The target is a protein annotated as pyridoxamine 5'-phosphate oxidase, and the binder is a nanobody. The site spans helices, strands and loops, with exposed backbone and a mix of hydrophobic, polar and charged side chains.

Target sequence: MMRDAEKTIGNLIDKQGVSYIASISEDGFPNIKAMLPPRKRIGIKEFYFTTNTSSMRAAQYRKNPNASIYFCDKRFFRGVMLVGSMEVLEDSENKEMIWREGDTMYYPLGVTDPDYCVLKFVATSGRYYSNFKSETFEIN

Starting nanobody: DVQLQASGGGSVQAGGSLRLSCVASQNVSSFKVLGWYRQVPGSQRERVALIVGIITDYAGSVEGRFTISRDNAKNSIYLQMNNLKPEDSAVYYCRAHSGNAYWGQGTQVTVSS

The two are predicted to dock like this:
């Protein structure tokens, strides 16, 4: 993947106030949920989200890690879908890594809140949409 | 100094519905996070539902049955609870957050089998 394309996609992602994640329900249907932006990303390969341990999405990813994430830039009619896998992480190291000051607004018991966990998404491919065109790409 | 007044609790048979209300002393539009929590004696207070901008989020145990909403003109947040189960019995607390957390005093919901 070209460095300029990664910068373009990364910049698009960094500017969105909402992420969309897709999971697979027990009956095999895709479920889509709006989420807070990623707390951390490594290029466009790895993304870390906060979520609730007791959520339906966490349960679905534990059973089936197949996932996609989507970012939409309505201002310029652009978007990106990334396809990969989602892991639910409940250990203190990952929870502390992405914890921010003020997160008690979401998790009142703090960084050790048992209803706070981390979703780690690892991308293997994606599709970029811009100017009524789209391109598929691989992520190594 | 923000005051939150929760109401709408009561007793209902399993399968029934209740609507909880929480009136704020300030504009609810000024808070980043609005929500409902519940607590059974001897347990920690647990998240039921949140609003963060356009994002709503629910505990898995209530998703599909409960709906959180707000009415900025009435400075209120609501929790519509449908298909209630005995395990939904708890004291329900509304919460608002914008730098500091503010809690309502709670309203009791009791669901009989």
């Amino acid at each position: 993947m070209m460095r300029d394309a990664e910068k373009t996609i990364g910049n698009l992602i960094d500017k969105q106030g909402v992420s969309y994640i897709a999971s697979i329900s027990e009956d095999g249907f895709p479920n889509i949920k709006a989420m807070l932006p990623p707390r951390k990303r490594i290029g466009i390969k790895e993304f870390y989200f906060t979520t609730n341990t007791s959520s339906m999405r966490a349960a679905q990813y534990r059973k089936n890690p197949n996932a996609s994430i989507y970012f939409c830039d309505k201002r310029f009619f652009r978007g990106v879908m990334l396809v990969g896998s989602m892991e639910v992480l409940e250990d203190s190291e990952n929870k502390e890594m992405i914890w921010r000051e003020g997160d008690t607004m979401y998790y009142p018991l703090g960084v050790t809140d048992p209803d706070y966990c981390v979703l780690k998404f690892v991308a293997t491919s994606g599709r970029y949409y811009s100017n009524f065109k789209s391109e598929t790409f691989e992520i190594n | 100094d923000v005051q939150l007044q929760a109401s709408g609790g009561g007793s209902v048979q399993a399968g029934g519905s209740l609507r909880l209300s929480c009136v704020a002393s300030q504009n609810v539009s000024s808070f980043k996070v609005l929500g409902w929590y519940r607590q059974v004696p001897g347990s920690q207070r647990e998240r039921v539902a949140l609003i963060v901008g356009i994002i709503t989020d629910y505990a898995g145990s209530v998703e599909g049955r409960f709906t959180i909403s707000r009415d900025n003109a009435k400075n209120s947040i609501y929790l519509q609870m449908n298909n209630l189960k005995p395990e939904d019995s708890a004291v329900y607390y509304c919460r608002a957050h914008s730098g500091n957390a503010y809690w309502g005093q709670g309203t009791q919901v009791t669901v009989s089998s």

Residues are numbered sequentially along each chain, without an antibody numbering scheme. Every structure and outcome here comes from a prediction, and none from an assay. Each variant is built on, and compared with, the current lead, which begins as the starting nanobody.

## Asp57Glu

What does one extra carbon do to an acid in CDR2? Asp57Glu is predicted to diminish binding. The binder's Asp57 forms a salt bridge with target Lys33, whereas the glutamate variant cannot be placed on the target with confidence. The charge is unchanged, so side-chain length probably matters here.

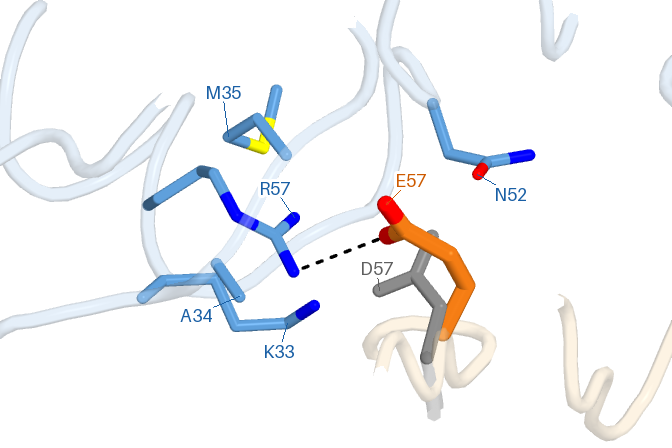
Asp57Glu near target Lys33, Asn52 and Arg57, with the old side chain in gray, the new one in orange and target residues in blue. These views use one predicted model apiece and draw its polar contacts as dashes; the text follows the consensus of the predictions, so the two can differ.

## Ile54Phe

How does an aromatic ring fare at binder position 54? With Ile54Phe, the modelled interface deteriorates. This CDR2 isoleucine rests against Val18 in a target loop, and the variant has no reliable binding pose. Phenylalanine is also hydrophobic, but its flat ring may be a poor match for the valine.

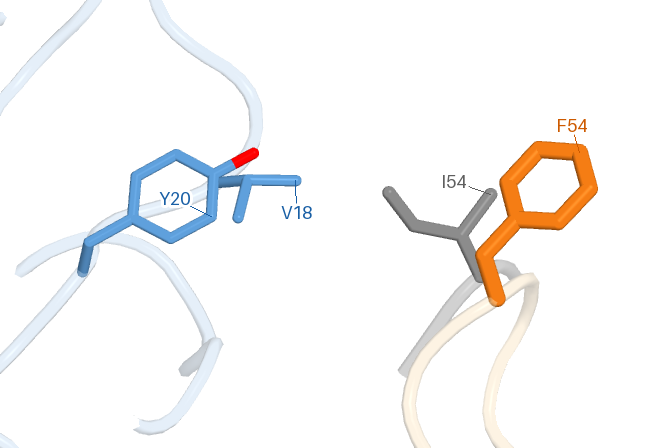
Ile54Phe beside target Val18 and Tyr20.

## Gly53Lys

What happens when a CDR2 glycine gains a long, charged side chain? Gly53Lys leaves predicted binding about the same. Neither residue makes a consistent contact with the target, so the lysine appears to have nothing to pair with. The current lead keeps glycine.

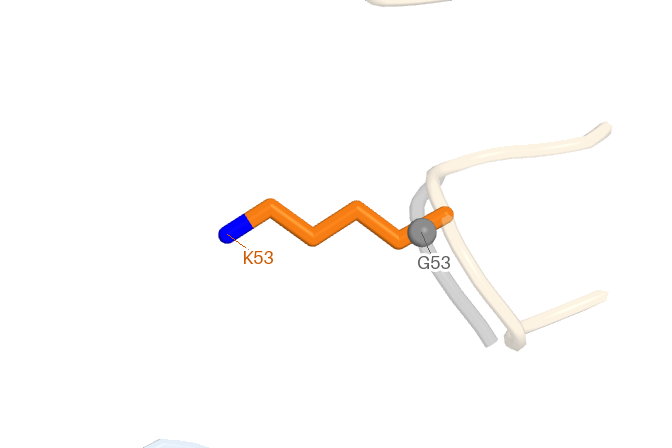
Gly53Lys, with no target residue near enough to show.

## Ile54Ser

How about a small, polar residue at binder position 54? Ile54Ser is expected to reduce affinity. Serine lacks the hydrocarbon that isoleucine sets against target Val18, and the model is again unsure where the nanobody sits. Together with the phenylalanine result, this suggests a need for both hydrophobicity and the right shape.

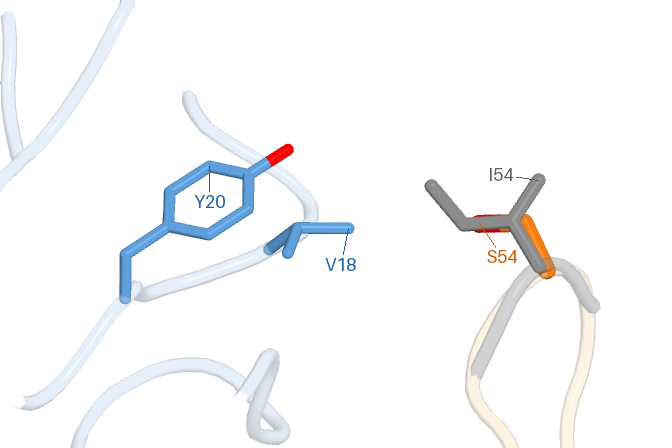
Ile54Ser, laid onto the earlier design's pose, near target Val18 and Tyr20.

## Val33Ile

Does one added carbon matter in CDR1? Val33Ile is predicted to weaken binding. The binder's Val33 nestles against Met105 and Tyr106 on a target helix, but with isoleucine no dependable pose emerges. The two side chains are chemically so alike that a tight fit is the likely explanation.

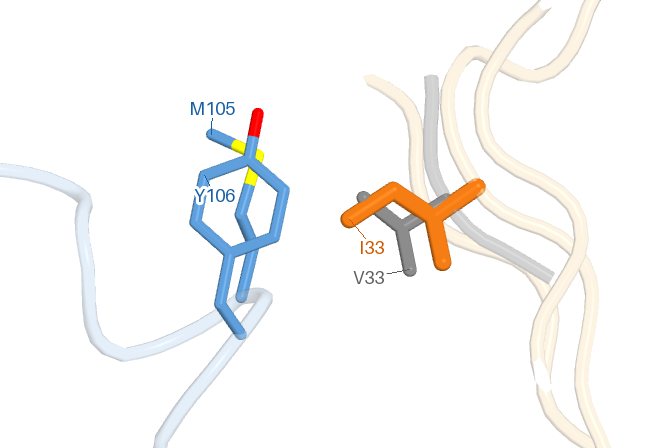
Val33Ile beside target Met105 and Tyr106.

## Val33Trp

And a much larger side chain in the same place? The modelled interface deteriorates with Val33Trp. Valine's contacts with target Met105 and Tyr106 give way to an uncertain pose. Although tryptophan often pairs well with methionine and tyrosine, both enlargements point to a lack of room.

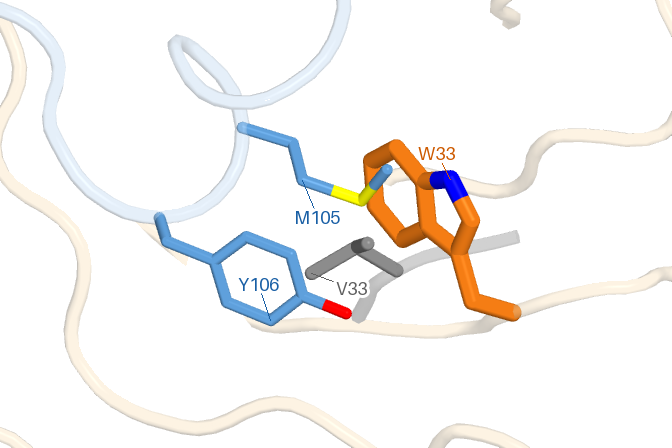
Val33Trp beside target Met105 and Tyr106.

## Lys32Pro

What does proline do at the neighboring CDR1 position? Lys32Pro lowers the expected affinity. The binder's Lys32 lies against target Met105, presumably using its hydrocarbon stem, and the variant cannot be docked convincingly. Proline shortens that reach and constrains the backbone, either of which could matter in this version of the nanobody.

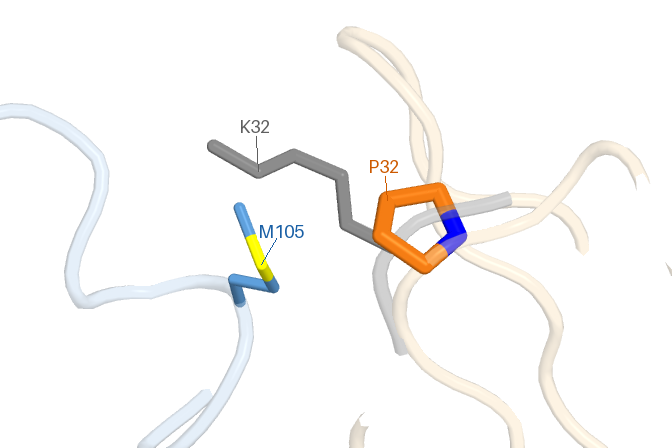
Lys32Pro next to target Met105.

## Val52Thr

What if a methyl group in CDR2 becomes a hydroxyl? Val52Thr makes no real difference to predicted binding. The binder's Val52 sits against target Tyr106, while the similarly shaped threonine only grazes it. Loosening this contact seems to cost little, and valine stays in the current lead.

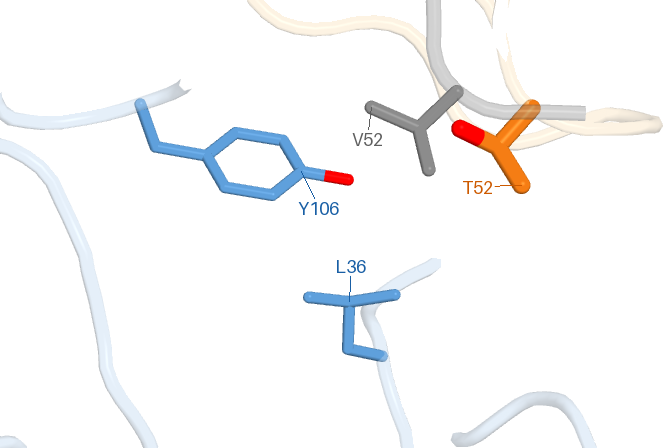
Val52Thr near target Leu36 and Tyr106.

## His97Ala

What comes of trimming a CDR3 ring to a methyl group? His97Ala is predicted to boost binding greatly. Binder residue 97 contacts target Met105 both before and after, so a new partner does not explain the gain. Perhaps the bulky, polar histidine crowds the methionine, while alanine lets the helix settle more comfortably. This variant becomes the current lead.

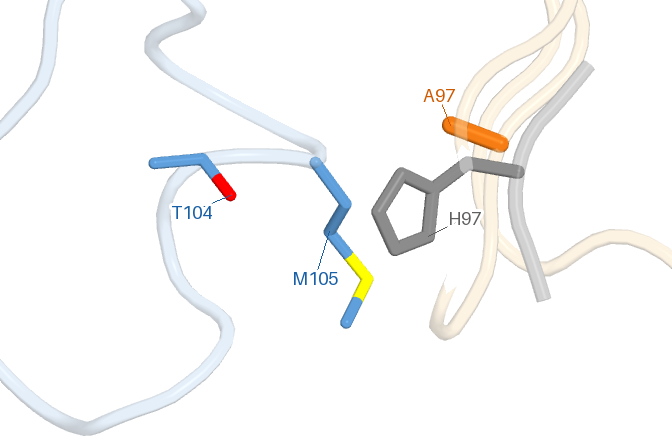
His97Ala beside target Thr104 and Met105.

## Ala59Leu

How does a larger hydrophobic residue fare at the end of CDR2? The modelled interface is essentially unchanged by Ala59Leu. Alanine and leucine both just brush target Ser54, a polar loop residue that offers little to extra hydrocarbon. The mutation is not carried forward.

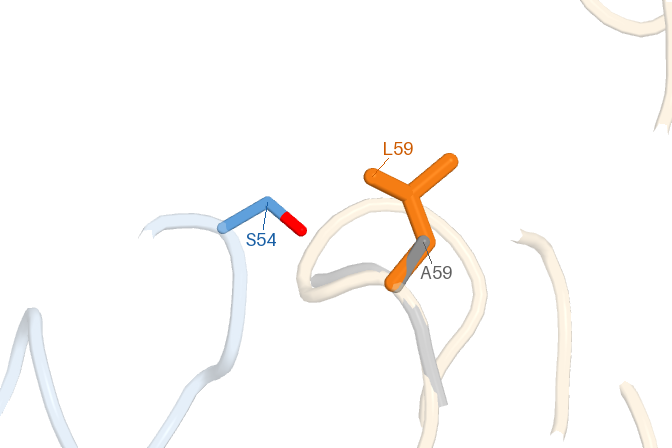
Ala59Leu near target Ser54.

## Ile55Asn

What does an amide do at binder position 55? Ile55Asn is expected to reduce affinity sharply. This CDR2 isoleucine covers target Ala34, Met35 and Leu36, where a strand runs into a loop. With asparagine the pose becomes uncertain, plausibly because a polar group is a poor partner for that hydrophobic stretch.

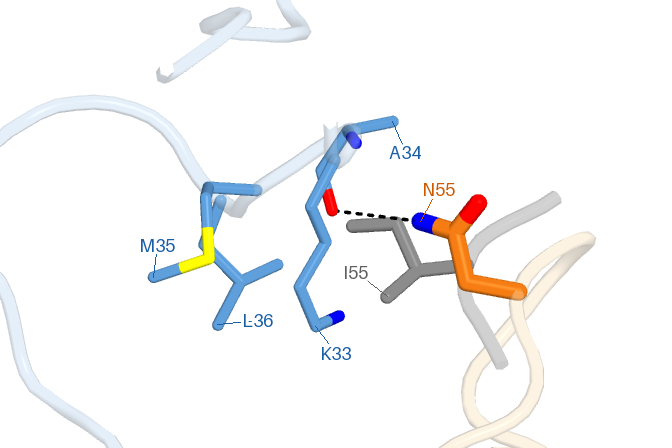
Ile55Asn alongside target Lys33, Ala34, Met35 and Leu36.

## Asp57Trp

What if the acid at binder position 57 becomes a large aromatic? With Asp57Trp, the modelled interface deteriorates severely. In the current lead, the aspartate makes only light contact with target Lys33, Asn52 and Ser55, yet replacing it leaves no trustworthy pose. Since glutamate also fared worse, this polar spot seems to favor a short side chain.

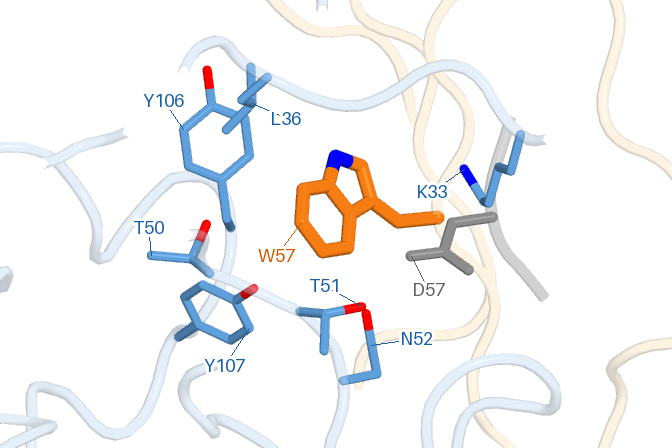
Asp57Trp with surrounding target residues, including Lys33, Leu36, Asn52 and Tyr106.

## Ser98Ala

Does the hydroxyl at binder position 98 matter? Predicted binding holds steady with Ser98Ala. Either CDR3 residue only skims target Met105. The binder's Arg95 picks up a contact with that methionine, but with no evident benefit, so serine remains.

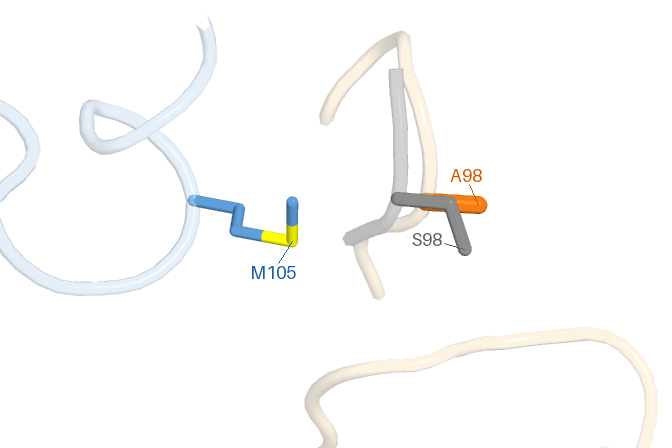
Ser98Ala near target Met105.

## Val52Trp

How does the largest side chain fare at binder position 52? Val52Trp is predicted to diminish binding substantially. Tryptophan keeps valine's contact with target Tyr106 and also reaches target Leu36, while the binder's Arg95 again meets target Met105. These added contacts do not explain the loss, though the double ring may fit awkwardly.

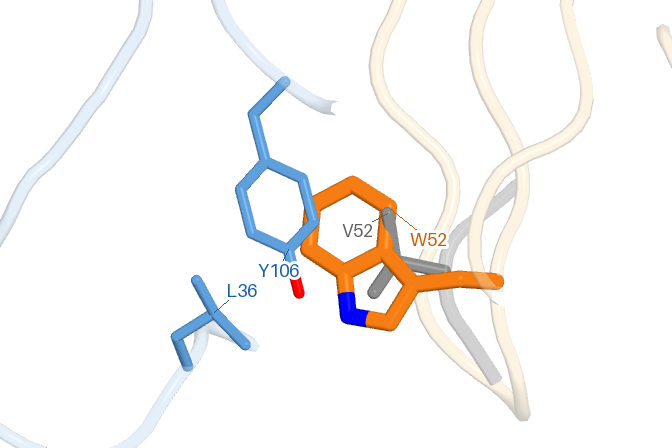
Val52Trp beside target Leu36 and Tyr106.

## Lys32Pro with Ala97 in place

What does the CDR1 proline do now that the current lead carries His97Ala? This time, Lys32Pro leaves the expected affinity about level. Proline touches target Met105, as lysine does. The same mutation was unfavorable in the starting design, so His97Ala may make the interface more forgiving. With nothing gained, lysine is retained.

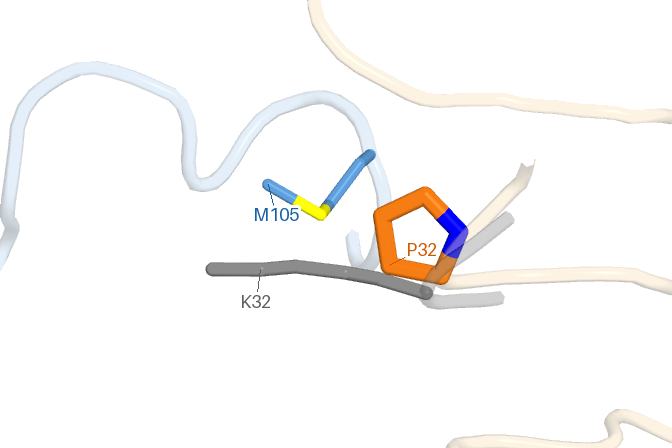
Lys32Pro next to target Met105.

## Arg95Ile

What follows from swapping a CDR3 arginine for a branched hydrophobic residue? The modelled interface deteriorates dramatically with Arg95Ile. The binder's Arg95 hydrogen-bonds to the backbone of target Thr104 and Met105 and leans on target Pro108. Isoleucine's side chain cannot donate such bonds, which probably explains why the model no longer settles on a pose.

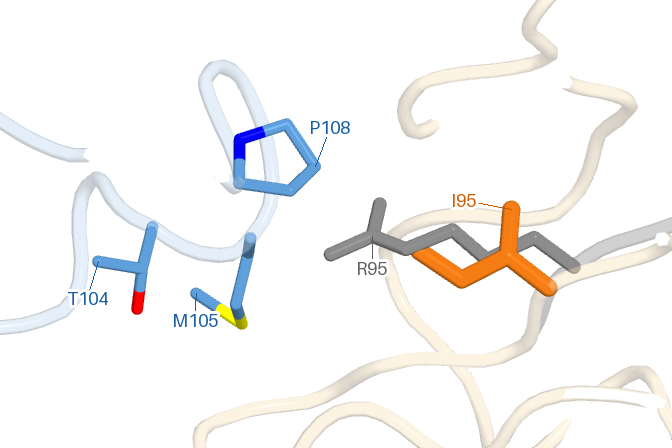
Arg95Ile near target Thr104, Met105 and Pro108.

## Thr56Leu

Does side-chain identity matter at binder position 56? Thr56Leu has little effect on predicted binding. This CDR2 residue hydrogen-bonds to target Lys33 through its backbone, and leucine does so just as threonine does. A bond of this kind can survive a side-chain swap. The current lead keeps threonine.

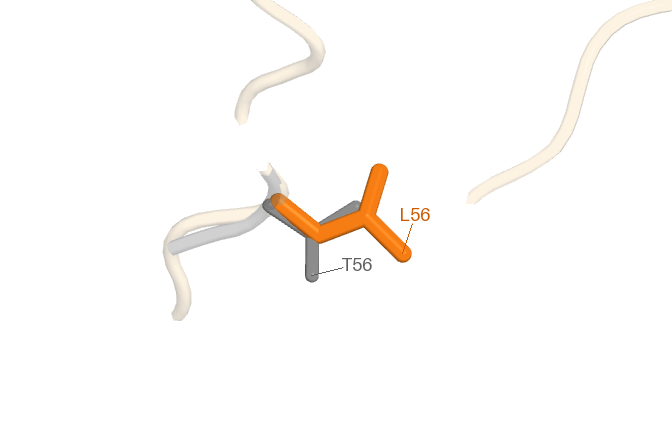
Thr56Leu, with no target residue close enough to be drawn.

## Val52Tyr

What does a single ring with a hydroxyl do at binder position 52? Val52Tyr is expected to enhance affinity considerably. Tyrosine preserves the contact with target Tyr106 and adds one with target Leu36. Tryptophan reaches the same pair with the opposite outcome, so contacts alone cannot account for the gain. The narrower ring may fill space that valine and threonine leave empty, without crowding it. This variant becomes the current lead.

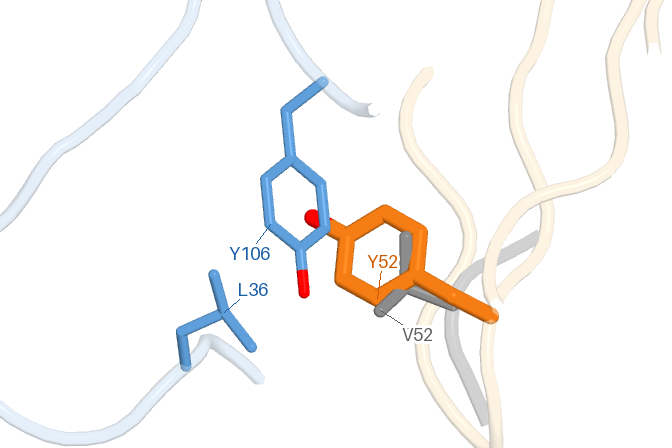
Val52Tyr beside target Leu36 and Tyr106.

## What this target wants

The best design overall carries Val52Tyr/His97Ala. It is predicted to bind far better than the starting nanobody, and its interface is modelled with confidence.

Final nanobody: DVQLQASGGGSVQAGGSLRLSCVASQNVSSFKVLGWYRQVPGSQRERVALIYGIITDYAGSVEGRFTISRDNAKNSIYLQMNNLKPEDSAVYYCRAASGNAYWGQGTQVTVSS

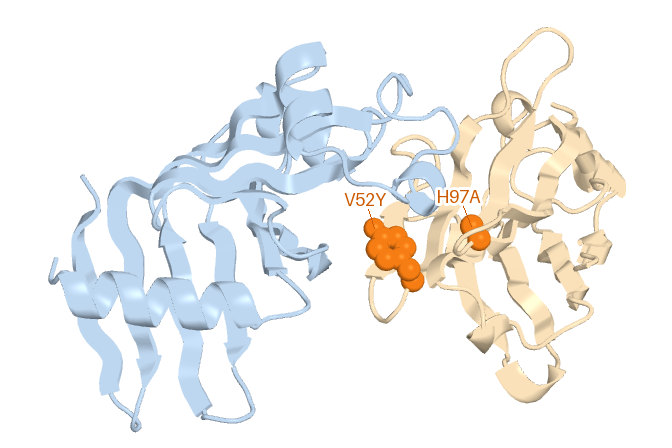
The final complex, with the target in pale blue, the binder in pale orange and the Val52Tyr/His97Ala side chains as orange spheres.

Around target Met105 and Tyr106, the predictions favor carefully sized side chains on the binder: alanine at 97, valine at 33 and tyrosine at 52, which also reaches target Leu36. They favor branched hydrocarbon in CDR2, with the binder's Ile54 against target Val18 and its Ile55 across target Ala34, Met35 and Leu36.

The preferred polar anchors are the binder's Arg95, bonded to the backbone of target Thr104 and Met105, and its short Asp57, paired with target Lys33. The framework adds contacts that no variant tests. Its Arg47 and Glu63 form salt bridges with target Asp115 and Arg57 respectively, its Tyr37 rests on target Pro108, and its Gly60 shares a backbone hydrogen bond with target Ser54.

Binder positions 53, 56, 59 and 98 tolerate the one substitution tried at each, and 32 accepts proline once Ala97 is present. The predictions argue against enlarging binder residues 33 or 57, placing tryptophan at 52 or phenylalanine at 54, making 54 or 55 polar, and giving up the hydrogen bonds of Arg95.